The target is the hydrogenase maturation factor HypA from Nitrospirota.

Target sequence: MHELYIAQSILDSAVSHCLESGCNRIESVTIQVGLASGVMSEALNFAFDAIKAGTIAETASLITEKVAPECVCKNCAQIFEPTDSFILICPECQSTDVSITKGFELQMLCLEAI

Starting nanobody sequence: EVQLVESGGGLVRAGGSLRLSCAASLRVLLLINGTMGWFRQDPGKEREFVAAITTLGGTTSYPDSVKGRFTISKDNARNAVYLQMNNLKPEDTAVYYCAVGRGSSVAPEDYDYWGQGTQVTVSS

In silico complex, binder last:
Amino acid sequence: MHELYIAQSILDSAVSHCLESGCNRIESVTIQVGLASGVMSEALNFAFDAIKAGTIAETASLITEKVAPECVCKNCAQIFEPTDSFILICPECQSTDVSITKGFELQMLCLEAI
Amino acid sequence: EVQLVESGGGLVRAGGSLRLSCAASLRVLLLINGTMGWFRQDPGKEREFVAAITTLGGTTSYPDSVKGRFTISKDNARNAVYLQMNNLKPEDTAVYYCAVGRGSSVAPEDYDYWGQGTQVTVSS
Repeated sequence: MHELYIAQSILDSAVSHCLESGCNRIESVTIQVGLASGVMSEALNFAFDAIKAGTIAETASLITEKVAPECVCKNCAQIFEPTDSFILICPECQSTDVSITKGFELQMLCLEAI
Repeated sequence: EVQLVESGGGLVRAGGSLRLSCAASLRVLLLINGTMGWFRQDPGKEREFVAAITTLGGTTSYPDSVKGRFTISKDNARNAVYLQMNNLKPEDTAVYYCAVGRGSSVAPEDYDYWGQGTQVTVSS
């Protein structure tokens, strides 16, 4: 259900961009999906495939580019990828004053059209 | 495959002007947040950055060697990019390539698609 709503939004945006550019067939759509976004890329692909029929995206591929989570330490500015634990500690200075700066992305990057 | 085609090159006297155009010939890459650019290359040398424009906001970048003489612009409806070259000098002689990509505006490795190039020759 959630992925179907997202897939419909992607399809609508891709169709709109394609038509505004004077094109009439979409061959691929590339989106960026952060691994912390809660979106399952396989479910999103299945949903996109289910709704694209009868549109100018009927033969299009949906390509997902995954973004790993990334943190920045506010104390020493170290950039690091969080570990499997829920506790975020800077590996350089051991501060717990840390921000997550990547991993929540859900956006279209580009599409290929004719 | 996305293919870009440059046009508008040719022979011009020093001090003259040319306008280069770049458009997709078949499959068009539509960048939501990307960069369109121009590069040039002499035989045996690396490609040199000439101009770039972002697809959002239309922010332009130029090296000092062409700043004030060259202007990049885009036509969003045609997904096309242009390079106006004024006050041309013999050192501007090169093959000019257009490129599109999602990356940095100045580094050639960040551009995904390239044209075949158009020759610009500036005679004294």

All structures and binding effects here are model predictions, so experiments might show something different.

## Candidate 1

Swapping in V28P is predicted to make the nanobody a stronger binder. In CDR1, valine touches target C23 and forms a backbone hydrogen bond with target A113. Proline keeps the bond but gives up C23.

Elsewhere, binder I32 gains contact with target C110, and binder N33 with target Q107 and the M108 backbone, while binder V2 and R27 lose some packing. The benefit may come from the loop settling differently. This candidate becomes the template, the best design so far, on which the next swaps are made.

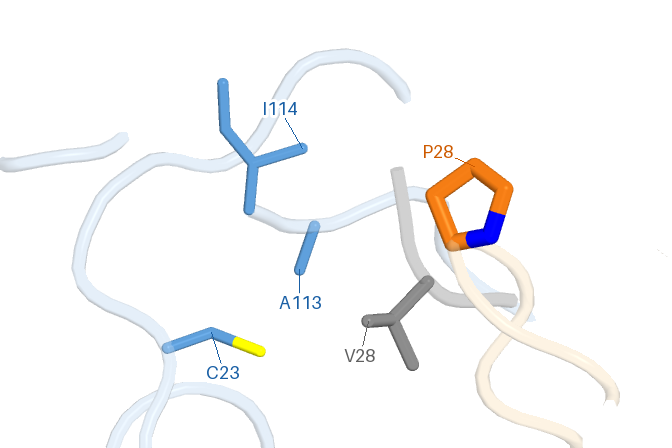
V28P near target C23, A113 and I114, with the old side chain gray, the new one orange and target residues blue. Throughout, dashed lines are the polar contacts of just the one model drawn; the text follows the consensus of the predictions, so the two can differ.

## Candidate 2

With A107R/D112V/Y113F, the candidate is expected to outperform the template as a binder. None of these CDR3 positions had a steady contact before. Now binder R107 forms a salt bridge with target E70, despite lying near the like charge of target K102. Binder V112 rests against target E65 and L109, and binder F113 against target T30 and C110.

Binder N33 and R102 lose some packing, while V2 and R27 regain theirs. Charge pairing and added nonpolar contact could both help, but their shares cannot be separated. All three swaps carry forward.

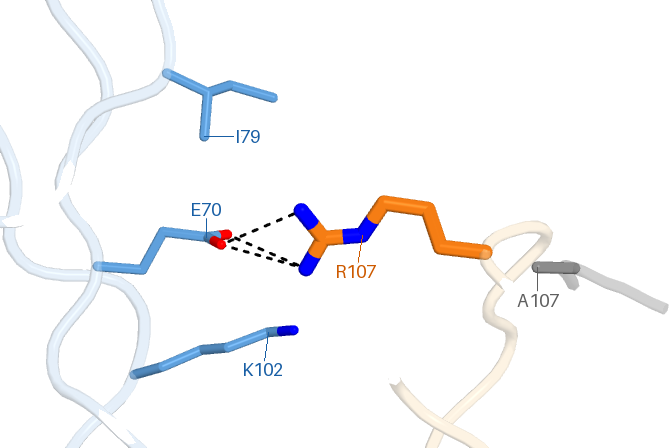
A107R with target E70, I79 and K102.

## Candidate 3

The modelled interaction of the L29W/L30F/R102Q variant loses strength against the template. In CDR1, W29 touches target C110 as leucine did. F30 keeps target S21 and L111, including the backbone bond, but trades A113 for C23. In CDR3, Q102 hydrogen-bonds to target Q32 while giving up V67 and the E65 salt bridge.

The aromatic rings may fit less well than the leucines, though no swap is isolated. The template stays.

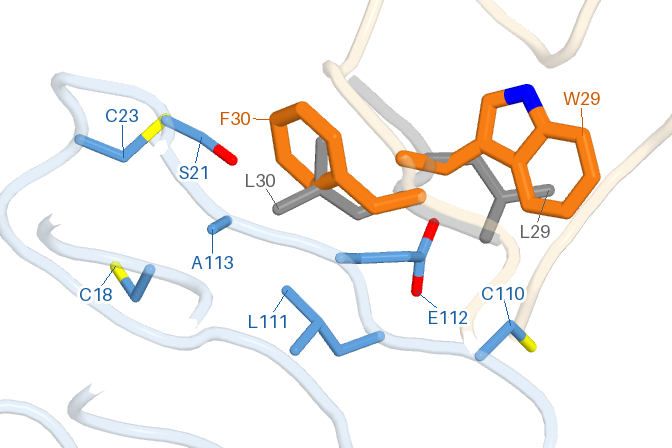
L30F and L29W among target C18, S21, C23 and C110 to A113.

## Candidate 4

Applied to the template, P28W/R107E/F113K strongly disfavors predicted binding. The variant has no reliable placement, so only the old contacts offer clues. Tryptophan adds bulk beside target A113, glutamate puts a negative charge where arginine paired with target E70, and lysine replaces the ring lying on target T30 and C110. Any of these could be costly, and none is kept.

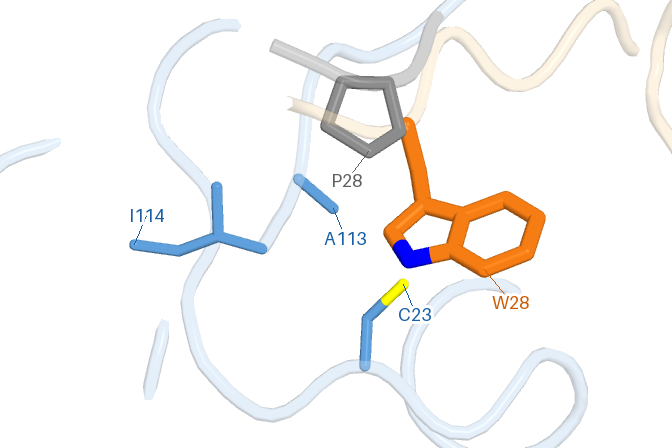
P28W beside target C23, A113 and I114.

## Candidate 5

Next comes R27T/R102N, and predicted affinity drops sharply. In the template, binder R27 forms a salt bridge with target E112, and binder R102 with target E65. Both become shorter and neutral, and the complex can no longer be modelled with confidence. Losing these charges together might matter, but this does not show that either is essential. The template is unchanged.

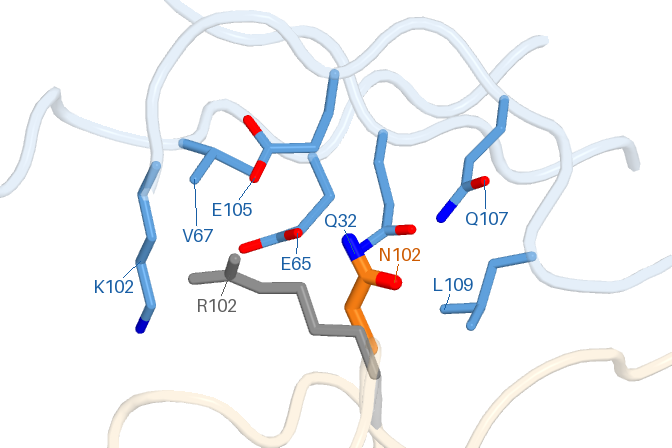
R102N, laid onto the earlier design's pose, near target Q32, E65, V67 and K102.

## Candidate 6

In the P28V/N33I/F113Y variant, predicted recognition of the target is far poorer than in the template. No dependable binding arrangement emerges. Binder N33 had touched target Q107 and hydrogen-bonded to the M108 backbone, and an isoleucine side chain cannot make such a bond. That is a plausible cause, since the other two swaps only restore starting residues, but it is not tested alone. The candidate is dropped.

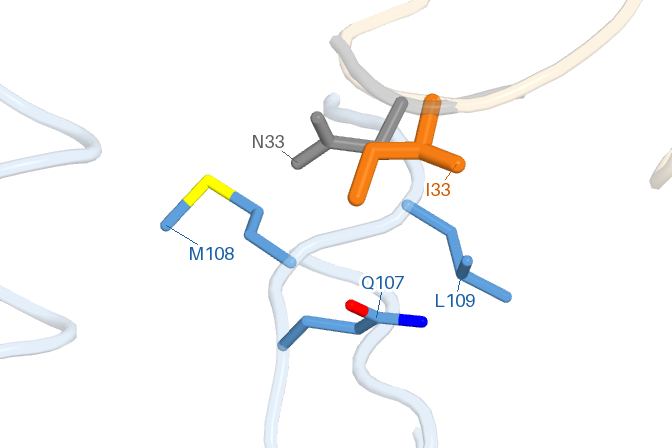
N33I beside target Q107, M108 and L109.

## Candidate 7

Swapping in I32T leaves a much weaker binder in the prediction. This CDR1 isoleucine nestles among target H17, M108, L109 and L111. Threonine keeps H17, M108 and the backbone bond to L109, and even adds hydrogen bonding to the target backbone, but it loses the packing against both leucines.

This single swap suggests that the site needs nonpolar bulk, for which extra hydrogen bonds are a poor substitute. Isoleucine stays.

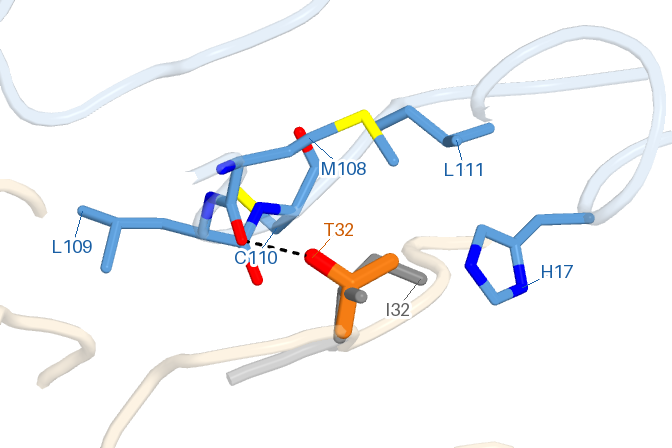
I32T among target H17, M108, L109, C110 and L111.

## Candidate 8

If L29W/G101M/R102E goes ahead, the template is expected to remain by far the better binder. The variant's position on the target is uncertain. Tryptophan again enlarges the residue on target C110, methionine adds a side chain where glycine only grazed target L109, and glutamate reverses the charge facing target E65. Crowding or repulsion could be responsible, and the swaps are discarded.

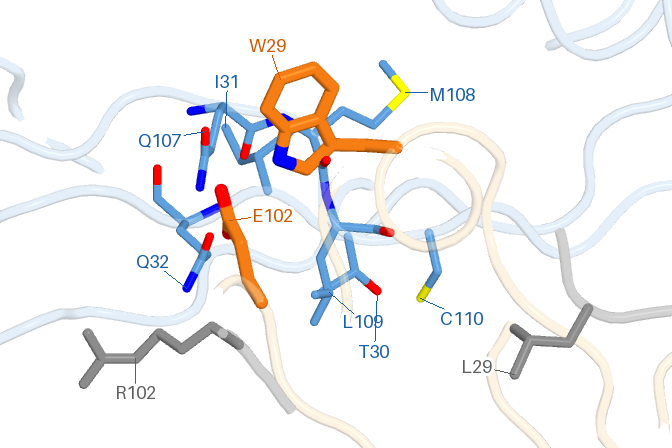
R102E and L29W, laid onto the earlier design's pose, with target T30 to Q32 and Q107 to C110.

## Candidate 9

The interaction made by the R102N variant keeps roughly the template's predicted strength. Asparagine gives up contact with target V67 and the salt bridge with target E65, but hydrogen-bonds to target Q32 and Q107. It also removes a positive charge from beside target K102.

These effects may cancel out. The salt bridge looks dispensable, and R102N alone does not account for candidate 5. The template retains arginine.

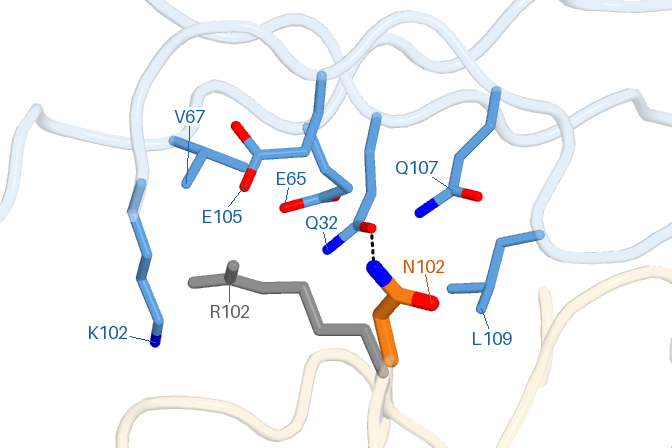
R102N with target Q32, E65, V67, K102 and Q107.

## Candidate 10

Applied to the template, P28V/L31V/R102N favors binding in the model. Binder V28 recovers target C23 and keeps the backbone bond with A113. Binder V31, like leucine before it, only brushes target L109 and C110, and N102 rests on target Q32. Binder R27 gains a salt bridge with target E27, while binder I32 loses packing against target L109.

The contacts do not clearly explain the gain. Since proline won in candidate 1, the preference at position 28 may depend on the surrounding sequence. This is the new template.

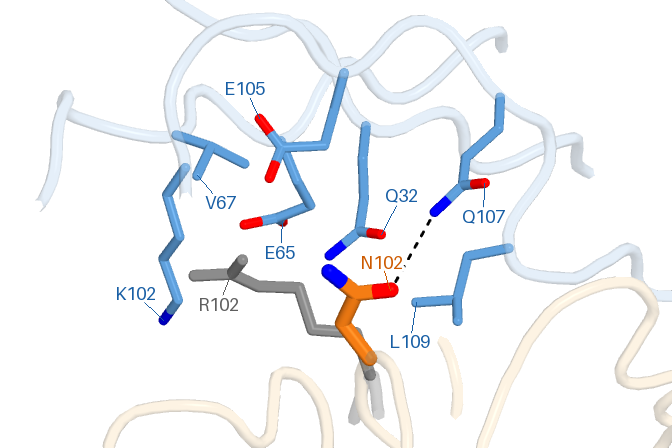
R102N near target Q32, E65, V67, K102 and Q107.

## Candidate 11

With V100P/G101D, computed affinity worsens greatly. In the template's CDR3, V100 lies against target L109 and G101 just reaches it. The variant yields no trustworthy complex. Proline may distort the loop, and aspartate may force a charge against a nonpolar side chain. Neither is carried forward.

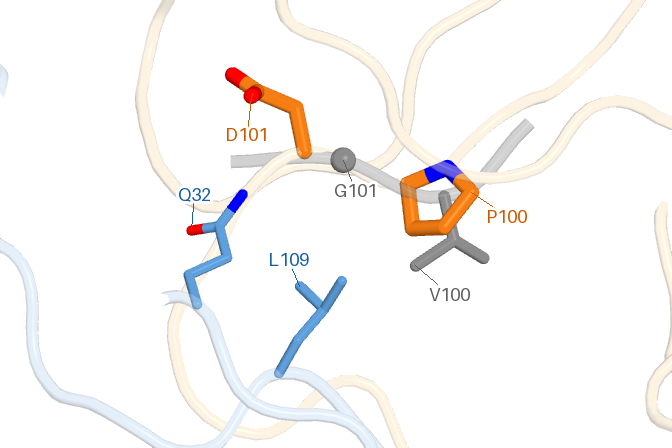
V100P and G101D near target Q32 and L109.

## Candidate 12

In the F113Y variant, modelled recognition of the target about equals that of the template. The ring still lies on target T30 and C110, and the new hydroxyl hydrogen-bonds to T30. That bond may only repay the cost of taking the hydroxyl out of water. Either ring seems to suit the site, and the template keeps phenylalanine.

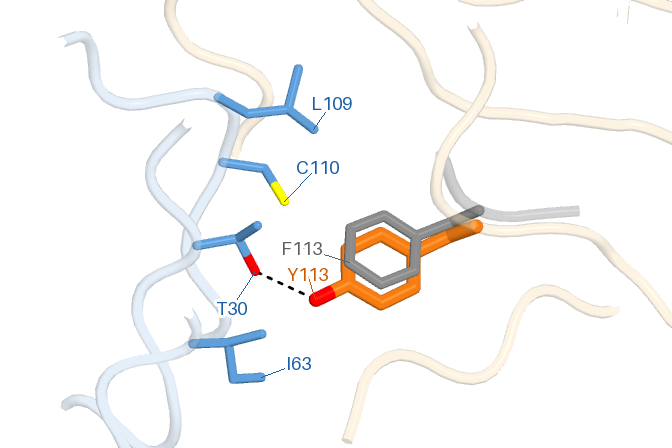
F113Y with target T30, I63, L109 and C110.

## Candidate 13

Swapping in R27H is predicted to give about as good a binder. Arginine's salt bridges with target E27 and E112 disappear, but histidine touches both, reaches target I114 and hydrogen-bonds to E112. The backbone of binder V2, in the framework, also bonds to E112. Neutral polar contacts apparently can stand in for charge pairing here. The template stays.

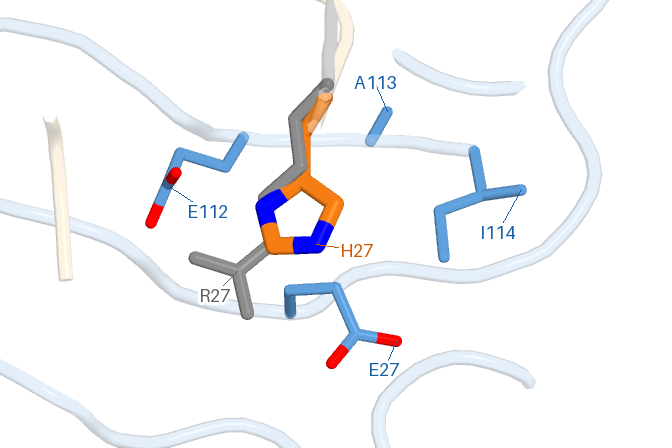
R27H beside target E27, E112, A113 and I114.

## Candidate 14

If L29I/G34S goes ahead, the template is predicted to bind far better than the variant. Binder position 29 leaves target C110 for S21 and L111, the usual partners of binder L30. Likewise, binder R27 takes up the backbone bond to target A113, and binder V31 that to target L109. Binder S34 hydrogen-bonds to the L109 backbone, where glycine made only slight contact.

CDR1 appears to slip by one residue along the target strand, and binder V28 loses target C23. Either swap could cause the shift, and both are set aside.

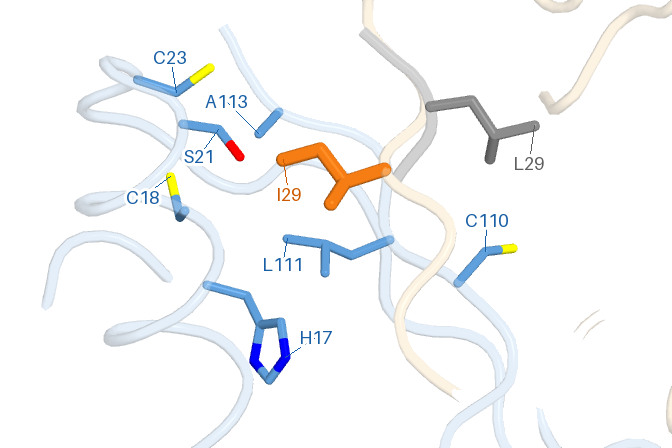
L29I with target H17, C18, S21, C23, C110, L111 and A113.

## Candidate 15

The predicted interaction of the V28H/R107Y/D110E variant is far weaker than the template's. Binder H28 keeps valine's contacts with target C23 and A113, and binder E110 keeps aspartate's salt bridge with target K102. Binder Y107, however, has no steady contact, so the salt bridge to target E70 is gone. That is the most visible loss, though the other swaps may contribute. The template is retained.

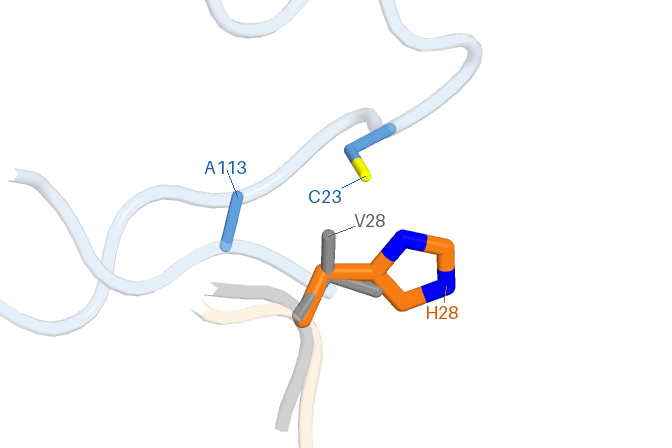
V28H beside target C23 and A113.

## Candidate 16

Applied to the template, R27T/N33T is predicted to favor binding. Binder T27 gives up arginine's salt bridges but touches and hydrogen-bonds to target E112. Binder T33 preserves asparagine's bonds to the backbone of target M108 and L109 and adds contact with Q107. Binder G34 gains a backbone bond with target L109.

Threonine suits extended strands, so it may help CDR1 pair with the target, although neither swap is isolated. The contrast with candidate 5 suggests that the effect of R27T depends on its background. Both swaps are kept.

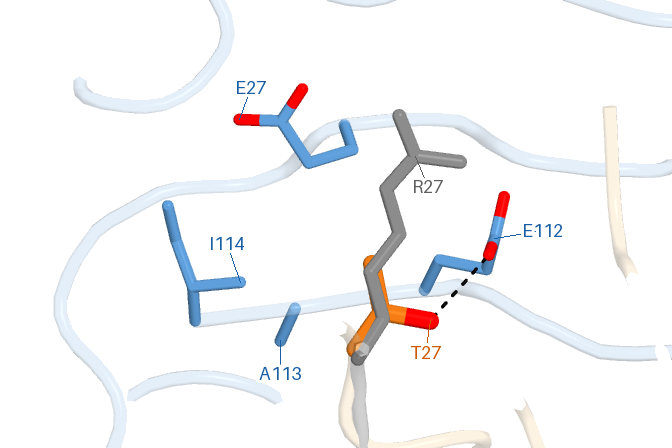
R27T beside target E27, E112, A113 and I114.

## What the predictions favor

Candidate 16 is the best design overall, with a confidently modelled interface and far better predicted binding than the start. It carries R27T/L31V/N33T/R102N/A107R/D112V/Y113F.

Final sequence: EVQLVESGGGLVRAGGSLRLSCAASLTVLLVITGTMGWFRQDPGKEREFVAAITTLGGTTSYPDSVKGRFTISKDNARNAVYLQMNNLKPEDTAVYYCAVGNGSSVRPEDYVFWGQGTQVTVSS

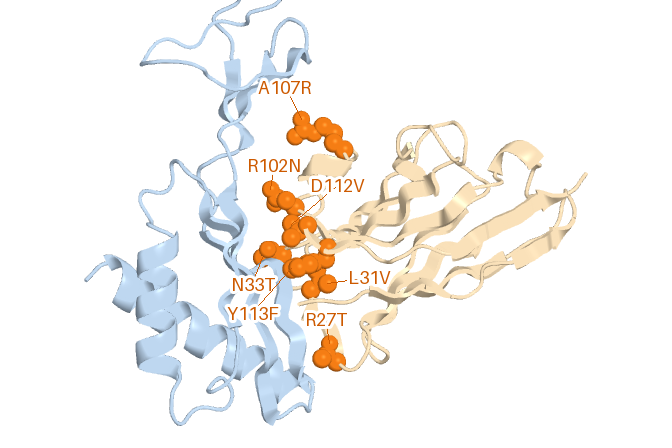
The final complex, with the target pale blue, the binder pale orange and side chains that differ from the start as orange spheres.

The predictions favor a CDR1 that pairs backbone to backbone with the target strand from M108 to A113, through binder positions 28, 30 and 32 to 34. The clearest side-chain need is nonpolar bulk at binder 32, where isoleucine meets target H17 and M108. The best designs also keep valine or proline at binder 28, leucines at 29 and 30, a small polar residue at 33 and glycine at 34.

In CDR3, they favor valines at binder 100 and 112 against target L109, and phenylalanine or tyrosine at 113 over target T30 and C110. Binder R107 and D110 complement target E70 and K102. Binder positions 27 and 102 can manage with neutral polar side chains, depending on context.

Above all, the predictions argue against making binder 32 smaller and polar. With less certainty, because these swaps come in groups, they disfavor large rings at binder 28 to 30, changes that shift CDR1 along the strand, proline at 100, replacing G101 and losing the positive charge at 107.